# Fitting a minibinder to a DUF1540 domain-containing protein

The starting design is a helical minibinder of 83 residues that rests its second and third helices against loops of the target, a DUF1540 domain-containing protein.

Target: MTTAMEMPRVQECVVAACAYNHTGDCHAFAITIGSTDHAHCHTFVEMPVRGGIDTMIAQVGACQRSDCRHNADLECHAPAIRVGPDNDMADCMTYASR

Starting design: NNSNFDIDKALERAKKLRKEAEELLKKVSPSKKIKVDQLIEIAVQLIQYLKNFKDIGISLEELERIVDINLYIYEKIKKEVLN

Folding the sequences together gives this model.
């Protein structure tokens, strides 16, 4: 039995237009956040289709926003994250600079 | 009631799509890089669904539906990148 990665889950995503958002939950397998200068969700896809698996809640697979206080070695160590809108994109709202 | 869905063939296709998107990333203008990042994420997600569907606990029919939907999403975004 391999030890499961203790990655934070997406507790809530209020970006309802995303193909992986089903009623406020993210049903992607995992998400990637940002680059060094933004906290956008790379997994966000604005499309009126159901792209995720209803029984999954996505984990944060990687975060490239290295100046976030929750980021260590490009991994998020927050208990969970929330994703919300930022203009035409979806952003990690749990981001907090050091 | 198994479908005609071939997991190994779908996985091979998803790996080819990831490689295609990674190569597109090297060639596209900066304005298109976000969309190509989306293509990479979709292809990786397809690979993960196909490798882990038993652990996820979904049927082959549900796996086929999710794969078909994500291939559709991939193609739509790719057309936007190439236009």
């Amino acid at each position: 039995m391999t030890t499961a990665m203790e990655m934070p889950r997406v507790q809530e995503c209020v970006v309802a237009a995303c193909a992986y958002n089903h009623t406020g939950d993210c049903h992607a397998f995992a998400i990637t956040i940002g680059s060094t200068d933004h906290a956008h969700c790379h997994t966000f896809v604005e499309m009126p289709v159901r792209g995720g698996i209803d029984t999954m809640i996505a984990q944060v697979g990687a975060c490239q926003r290295s100046d976030c206080r929750h980021n260590a070695d490009l991994e998020c160590h927050a208990p969970a994250i929330r994703v919300g809108p930022d203009n035409d994109m979806a952003d990690c709202m749990t981001y907090a600079s050091r | 009631n198994n479908s005609n869905f071939d997991i190994d063939k779908a996985l091979e296709r998803a790996k080819k799509l990831r490689k295609e998107a990674e190569e597109l990333l090297k060639k596209v203008s900066p304005s298109k890089k976000i969309k190509v990042d989306q293509l990479i994420e979709i292809a990786v997600q397809l690979i993960q669904y196909l490798k882990n569907f038993k652990d996820i606990g979904i049927s082959l029919e549900e796996l086929e539906r999710i794969v078909d939907i994500n291939l559709y999403i991939y193609e739509k975004i790719k057309k936007e990148v190439l236009n």

Helix 2 runs from the target's H42, T43 and F44 to its F29. Helix 3 lays isoleucines along the target stretch from V45 to I53. Every structure here is computed, and each effect reflects how a predictive model scores the interface, with nothing measured.

## Trial 1: I69L

What happens when binder I69, which lies against target V49 and R50 from helix 3, becomes leucine?

Result: Predicted affinity decreases sharply, and the model finds no reliable pose. Leucine is equally large but branches farther from the backbone, so shape may matter here.

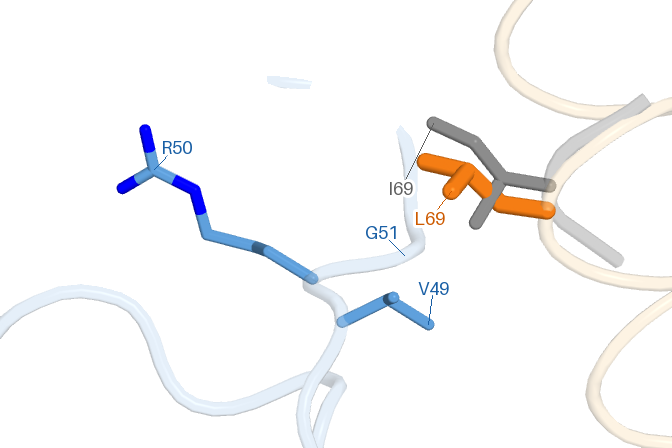
I69L near target V49, R50 and G51, with the old side chain gray, the new one orange and target residues blue. Dashes in these pictures mark polar contacts in a single prediction; the text counts only contacts that most of the models share.

## Trial 2: Q45L/I69D

Binder Q45 touches target Y20 and A28 and hydrogen-bonds to Y20 and the F29 backbone. What does leucine do there, with aspartate replacing the binder's I69?

Result: The pair scores far below the starting design, with no trustworthy placement. Leucine cannot make those hydrogen bonds, and aspartate brings charge beside target V49; either could be responsible.

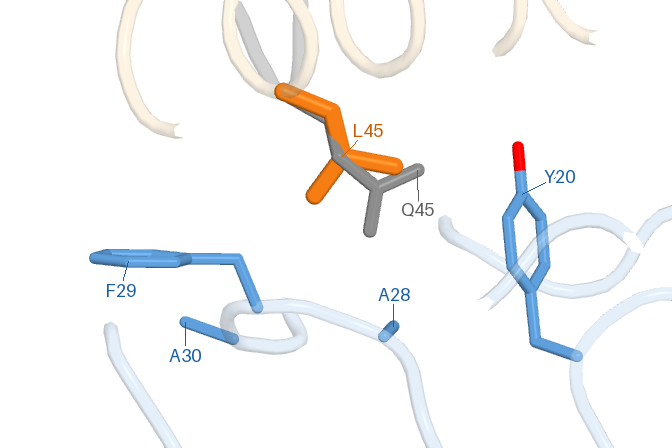
Q45L laid onto the earlier pose, near target Y20, A28, F29 and A30.

## Trial 3: Q48I

Binder Q48 rests against the ring of target F29. How does isoleucine compare?

Result: It is expected to hurt badly, and the binding mode becomes uncertain. A nonpolar residue seems a natural partner for phenylalanine, and the contacts leave this loss unexplained.

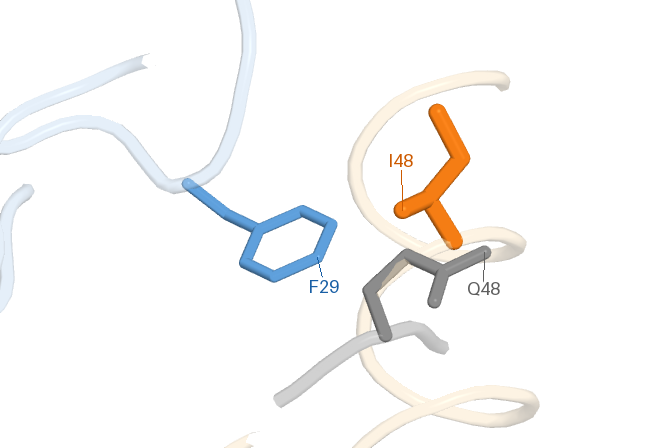
Q48I beside target F29.

## Trial 4: Q38R/I73Q

Binder Q38 hydrogen-bonds to the target's F44 backbone, while binder I73 sits against target V45, M47 and V49. What follows from arginine and glutamine, respectively?

Result: This variant is far inferior by the score and has no dependable pose. An amide may suit that greasy patch poorly, or arginine may be too long.

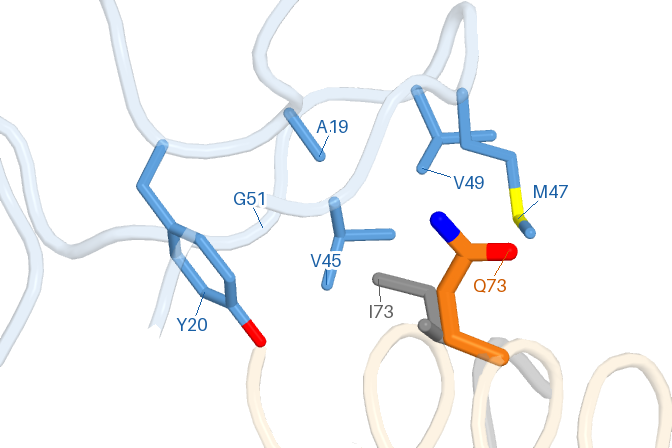
I73Q laid onto the earlier pose, near target V45, M47 and V49.

## Trial 5: Y49L/I56G

Binder Y49 and I56 both touch target F29 and I53, with I56 also reaching target M56. What if they become leucine and glycine?

Result: Predicted affinity decreases steeply, and the model cannot settle on a complex. Both replacements remove bulk from one hydrophobic patch, and glycine may also loosen the helix.

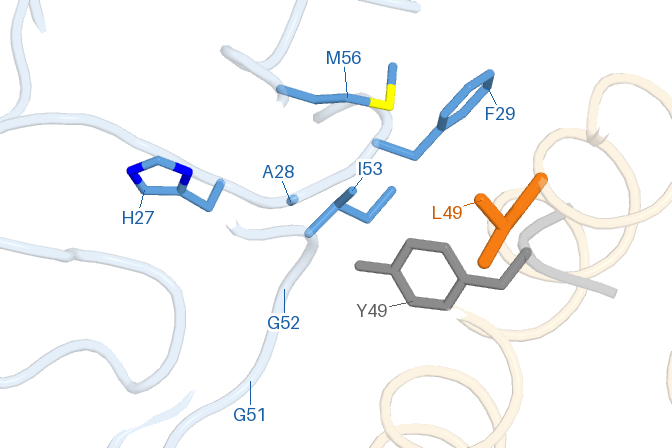
Y49L near target A28, F29, I53 and M56.

## Trial 6: Y49W

What does tryptophan do in place of binder Y49, against target F29 and I53?

Result: Predicted affinity increases, making this the best design so far. W49 keeps both contacts and adds target A28, so the broader ring probably covers the patch more fully. Binder Q45 now leans on target F29, while binder N52 leaves it.

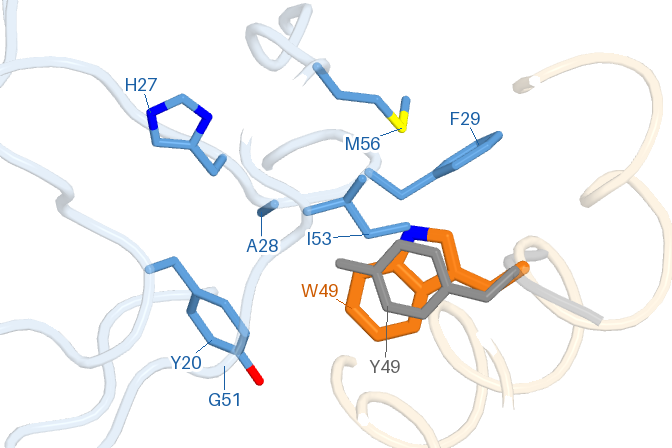
Y49W near target A28, F29 and I53.

## Trial 7: E62L

Binder E62, on helix 3, has no consistent contact with the target. What is the effect of leucine there?

Result: The variant scores far below the Y49W design. L62 makes no lasting contact either, and target G52 trades binder I66 for W49 as a neighbor. These small shifts do not explain the loss.

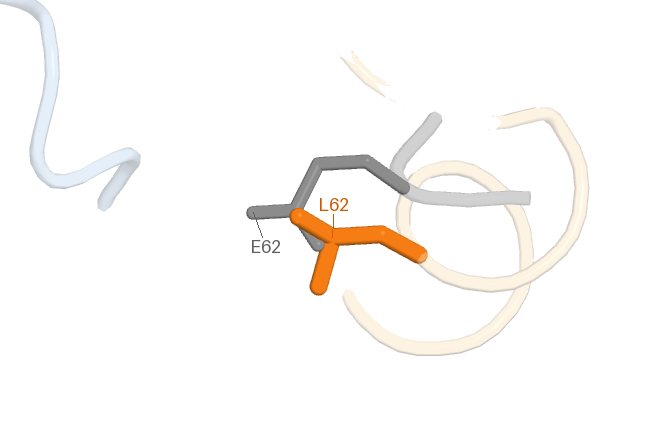
E62L, with no target residue close enough to draw.

## Trial 8: E41K/W49F

Binder E41 hydrogen-bonds to target T32 and touches H42 and T43; binder W49 covers target A28, F29 and I53. How do lysine and phenylalanine fare?

Result: Together they are expected to hurt greatly, and no convincing pose emerges. The reversed charge, the smaller ring or both could be the cause.

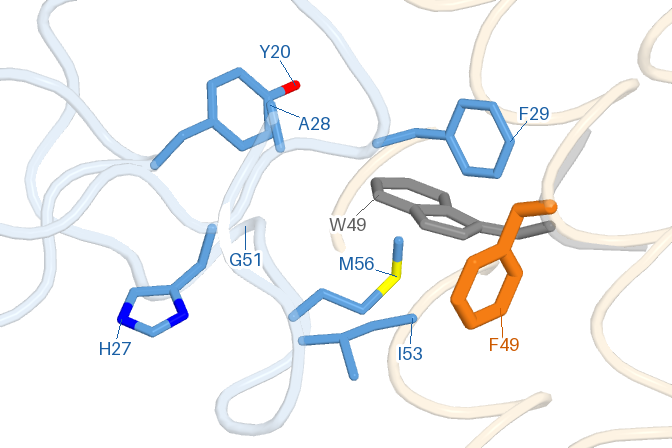
W49F laid onto the earlier pose, near target A28, F29 and I53.

## Trial 9: E41S/I66V

What if binder E41, beside target T32, H42 and T43, becomes serine, while binder I66, against target G52 and I53, becomes valine?

Result: The pair is superior by the score and joins Y49W in the best design so far. S41 touches and hydrogen-bonds to target T43, and V66 keeps isoleucine's contacts. Shorter side chains may let the helices seat more comfortably, though neither replacement can be credited alone.

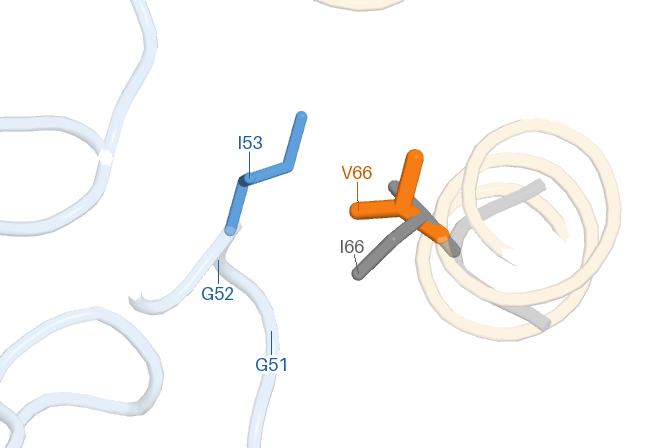
I66V near target G51, G52 and I53.

## Trial 10: D37L

Binder D37 sits against target H42. How does leucine compare?

Result: Predicted affinity is essentially unchanged, so D37 stays. L37 touches the same histidine, suggesting that the charge is dispensable here.

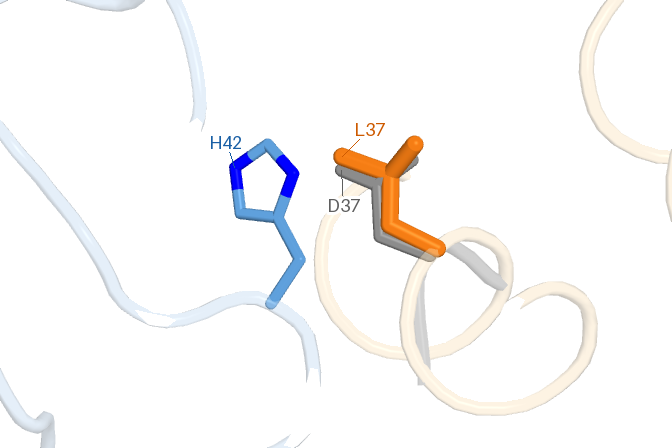
D37L beside target H42.

## Trial 11: V66Q

What happens when glutamine replaces binder V66, against target G52 and I53?

Result: The design is far inferior by the score. Q66 keeps those contacts and hydrogen-bonds to the G52 backbone, but binder W49 loses target A28 and binder N70 loses its bond to the target's G51 backbone. The longer, polar side chain seems to disturb its neighbors' fit.

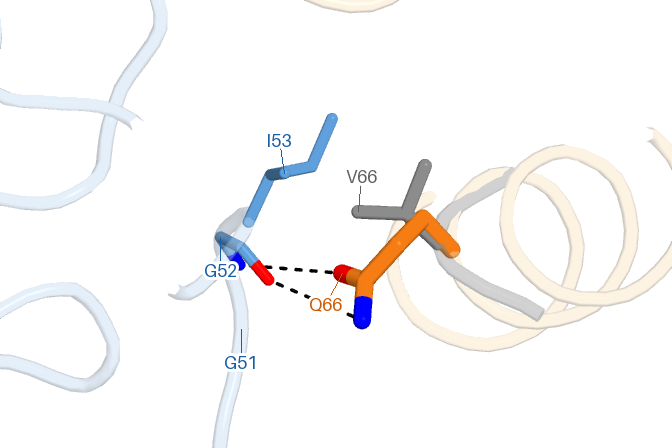
V66Q near target G51, G52 and I53.

## Trial 12: Q38T

Binder Q38 now touches target V45 as well as bonding to the F44 backbone. What does threonine do there?

Result: The replacement is expected to help and is carried forward. T38 hydrogen-bonds to the target's H42 backbone instead. Binder I34 now touches that histidine, binder D37 hydrogen-bonds to it, and binder Y72 meets target M47. The shorter side chain plausibly lets this end of helix 2 nestle closer.

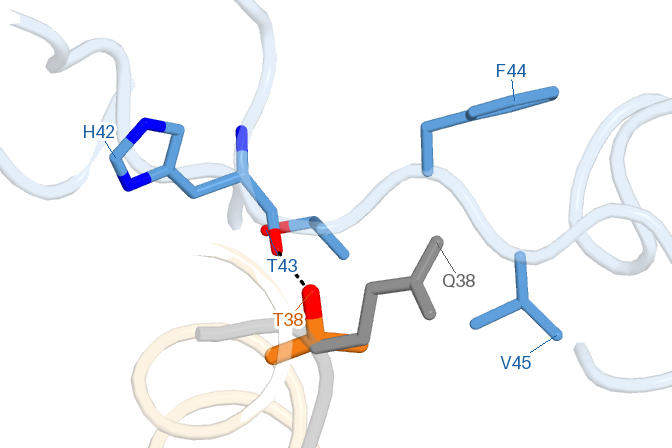
Q38T near target H42, T43, F44 and V45.

## Trial 13: N70Q

Binder N70 hydrogen-bonds to target Y20 and the G51 backbone. What difference does one extra methylene make?

Result: Predicted affinity decreases markedly. Q70 keeps the bond to Y20 but loses G51, and binder R65 loses its bonds to the target's R50 and G52 backbone. Asparagine's length appears to position helix 3 against this glycine-rich loop.

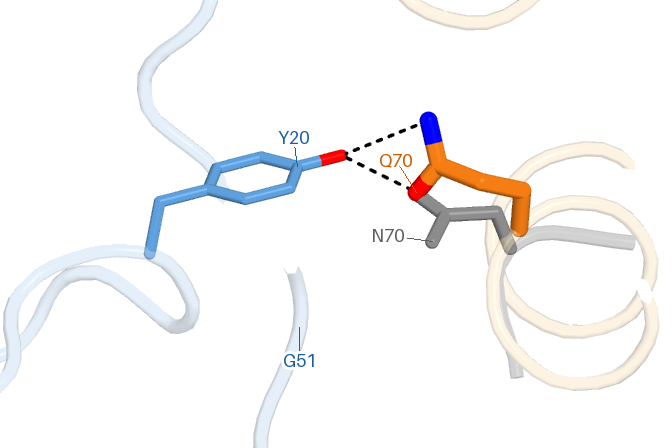
N70Q near target Y20 and G51.

## Trial 14: W49L

Binder W49 spans target A28, F29 and I53. How does leucine perform as a lone replacement?

Result: It scores below the best design so far. L49 retains F29 and I53 but misses A28, and binder I58 comes away from target I53. As with tyrosine, less bulk probably means less coverage.

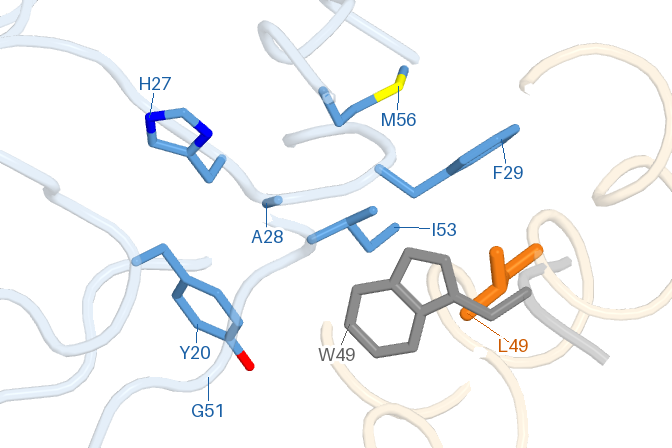
W49L near target A28, F29 and I53.

## Trial 15: I58E/R65L

Binder I58 touches target I53 from a loop. Binder R65 hydrogen-bonds to the target's R50 and G52 backbone, while lying against the like-charged R50. What do glutamate and leucine do, respectively?

Result: They are expected to hurt substantially. E58 still touches target I53 and hydrogen-bonds to T55, but L65 has no persistent contact. The lost backbone bonds may outweigh any relief from repulsion, or the new charge may sit poorly beside I53.

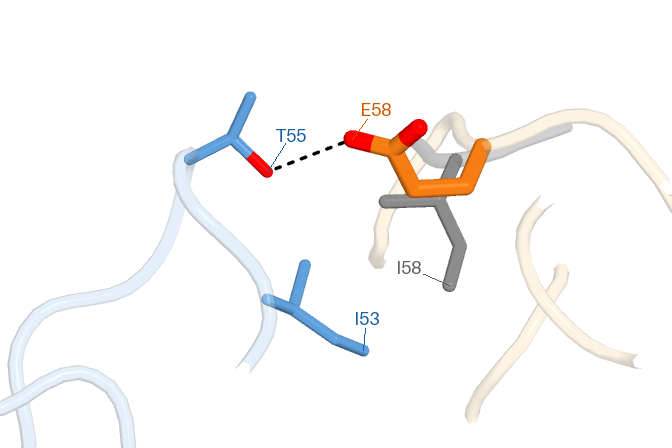
I58E near target I53 and T55.

## Trial 16: Q45N

Binder Q45 touches target A28 and F29 and hydrogen-bonds to the F29 backbone. What if the amide is shortened to asparagine?

Result: The two score about level, and Q45 stays. N45 gives up target A28 but bonds to the backbone of both F29 and A30, apparently an even trade.

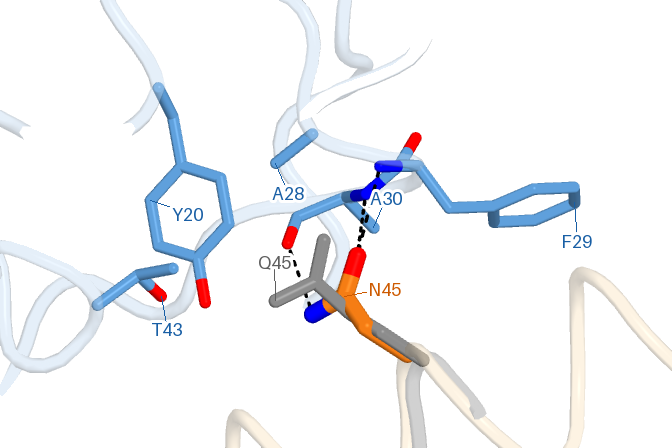
Q45N near target A28, F29 and A30.

## Trial 17: Q45K/I77V

What follows from lysine at binder Q45, the partner of the target's F29 backbone, with valine at binder I77, which rests on target V45?

Result: Predicted affinity decreases heavily. K45 touches target Y20 and A28 without the backbone bond, and V77 only grazes target V45. Either loss could matter.

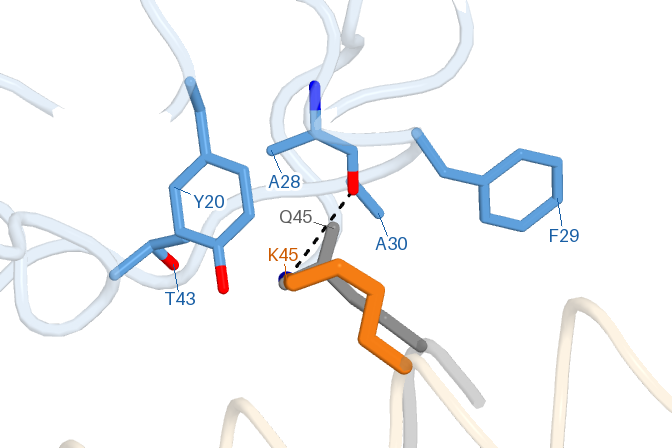
Q45K near target Y20, A28, F29 and A30.

## What this target wants from a binder

The overall best design comes from trial 12 and carries Q38T/E41S/Y49W/I66V. It scores far above the start, and its interface is predicted with confidence.

Final design: NNSNFDIDKALERAKKLRKEAEELLKKVSPSKKIKVDTLISIAVQLIQWLKNFKDIGISLEELERVVDINLYIYEKIKKEVLN

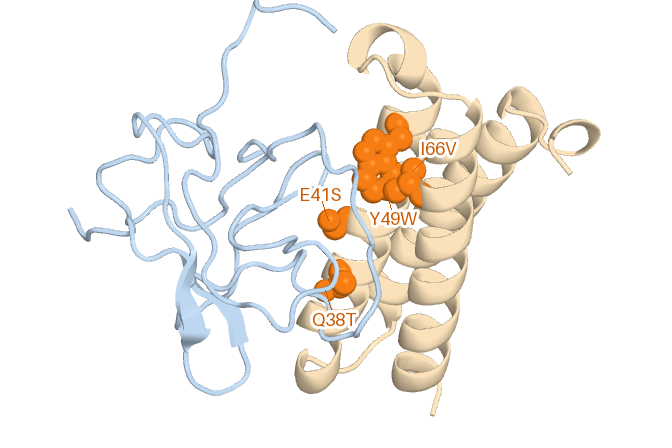
The final complex, with the target pale blue, the binder pale orange and side chains that differ from the start as orange spheres.

On helix 2, the predictions favor a large aromatic at binder position 49, with tryptophan covering target A28, F29 and I53. Binder Q48, I56 and I58 surround that patch. Binder position 45 suits an amide, glutamine or asparagine, that can bond to the target's F29 backbone. Near target H42 and T43, the favored design has short hydroxyl side chains at binder 38 and 41, although serine was tested only alongside I66V. Binder position 37 accepts aspartate or leucine.

On helix 3, the predictions favor branched nonpolar residues along the target's V45 to I53 stretch: valine or isoleucine at binder 66, and isoleucine at 69, 73 and 77. The last two were changed only in pairs, so their individual importance is less certain. Binder N70 and R65 hold the backbone of the target's R50 to G52 loop. Binder E62 forms a salt bridge with target R50 in the final model, which may hint at why it is worth keeping.

The predictions argue against shrinking binder W49, putting glutamine at 66 or 70, and swapping Q48 or E62 for the greasy residues tried. Even a conservative replacement deserves caution, since I69L alone is enough to unsettle the modelled complex.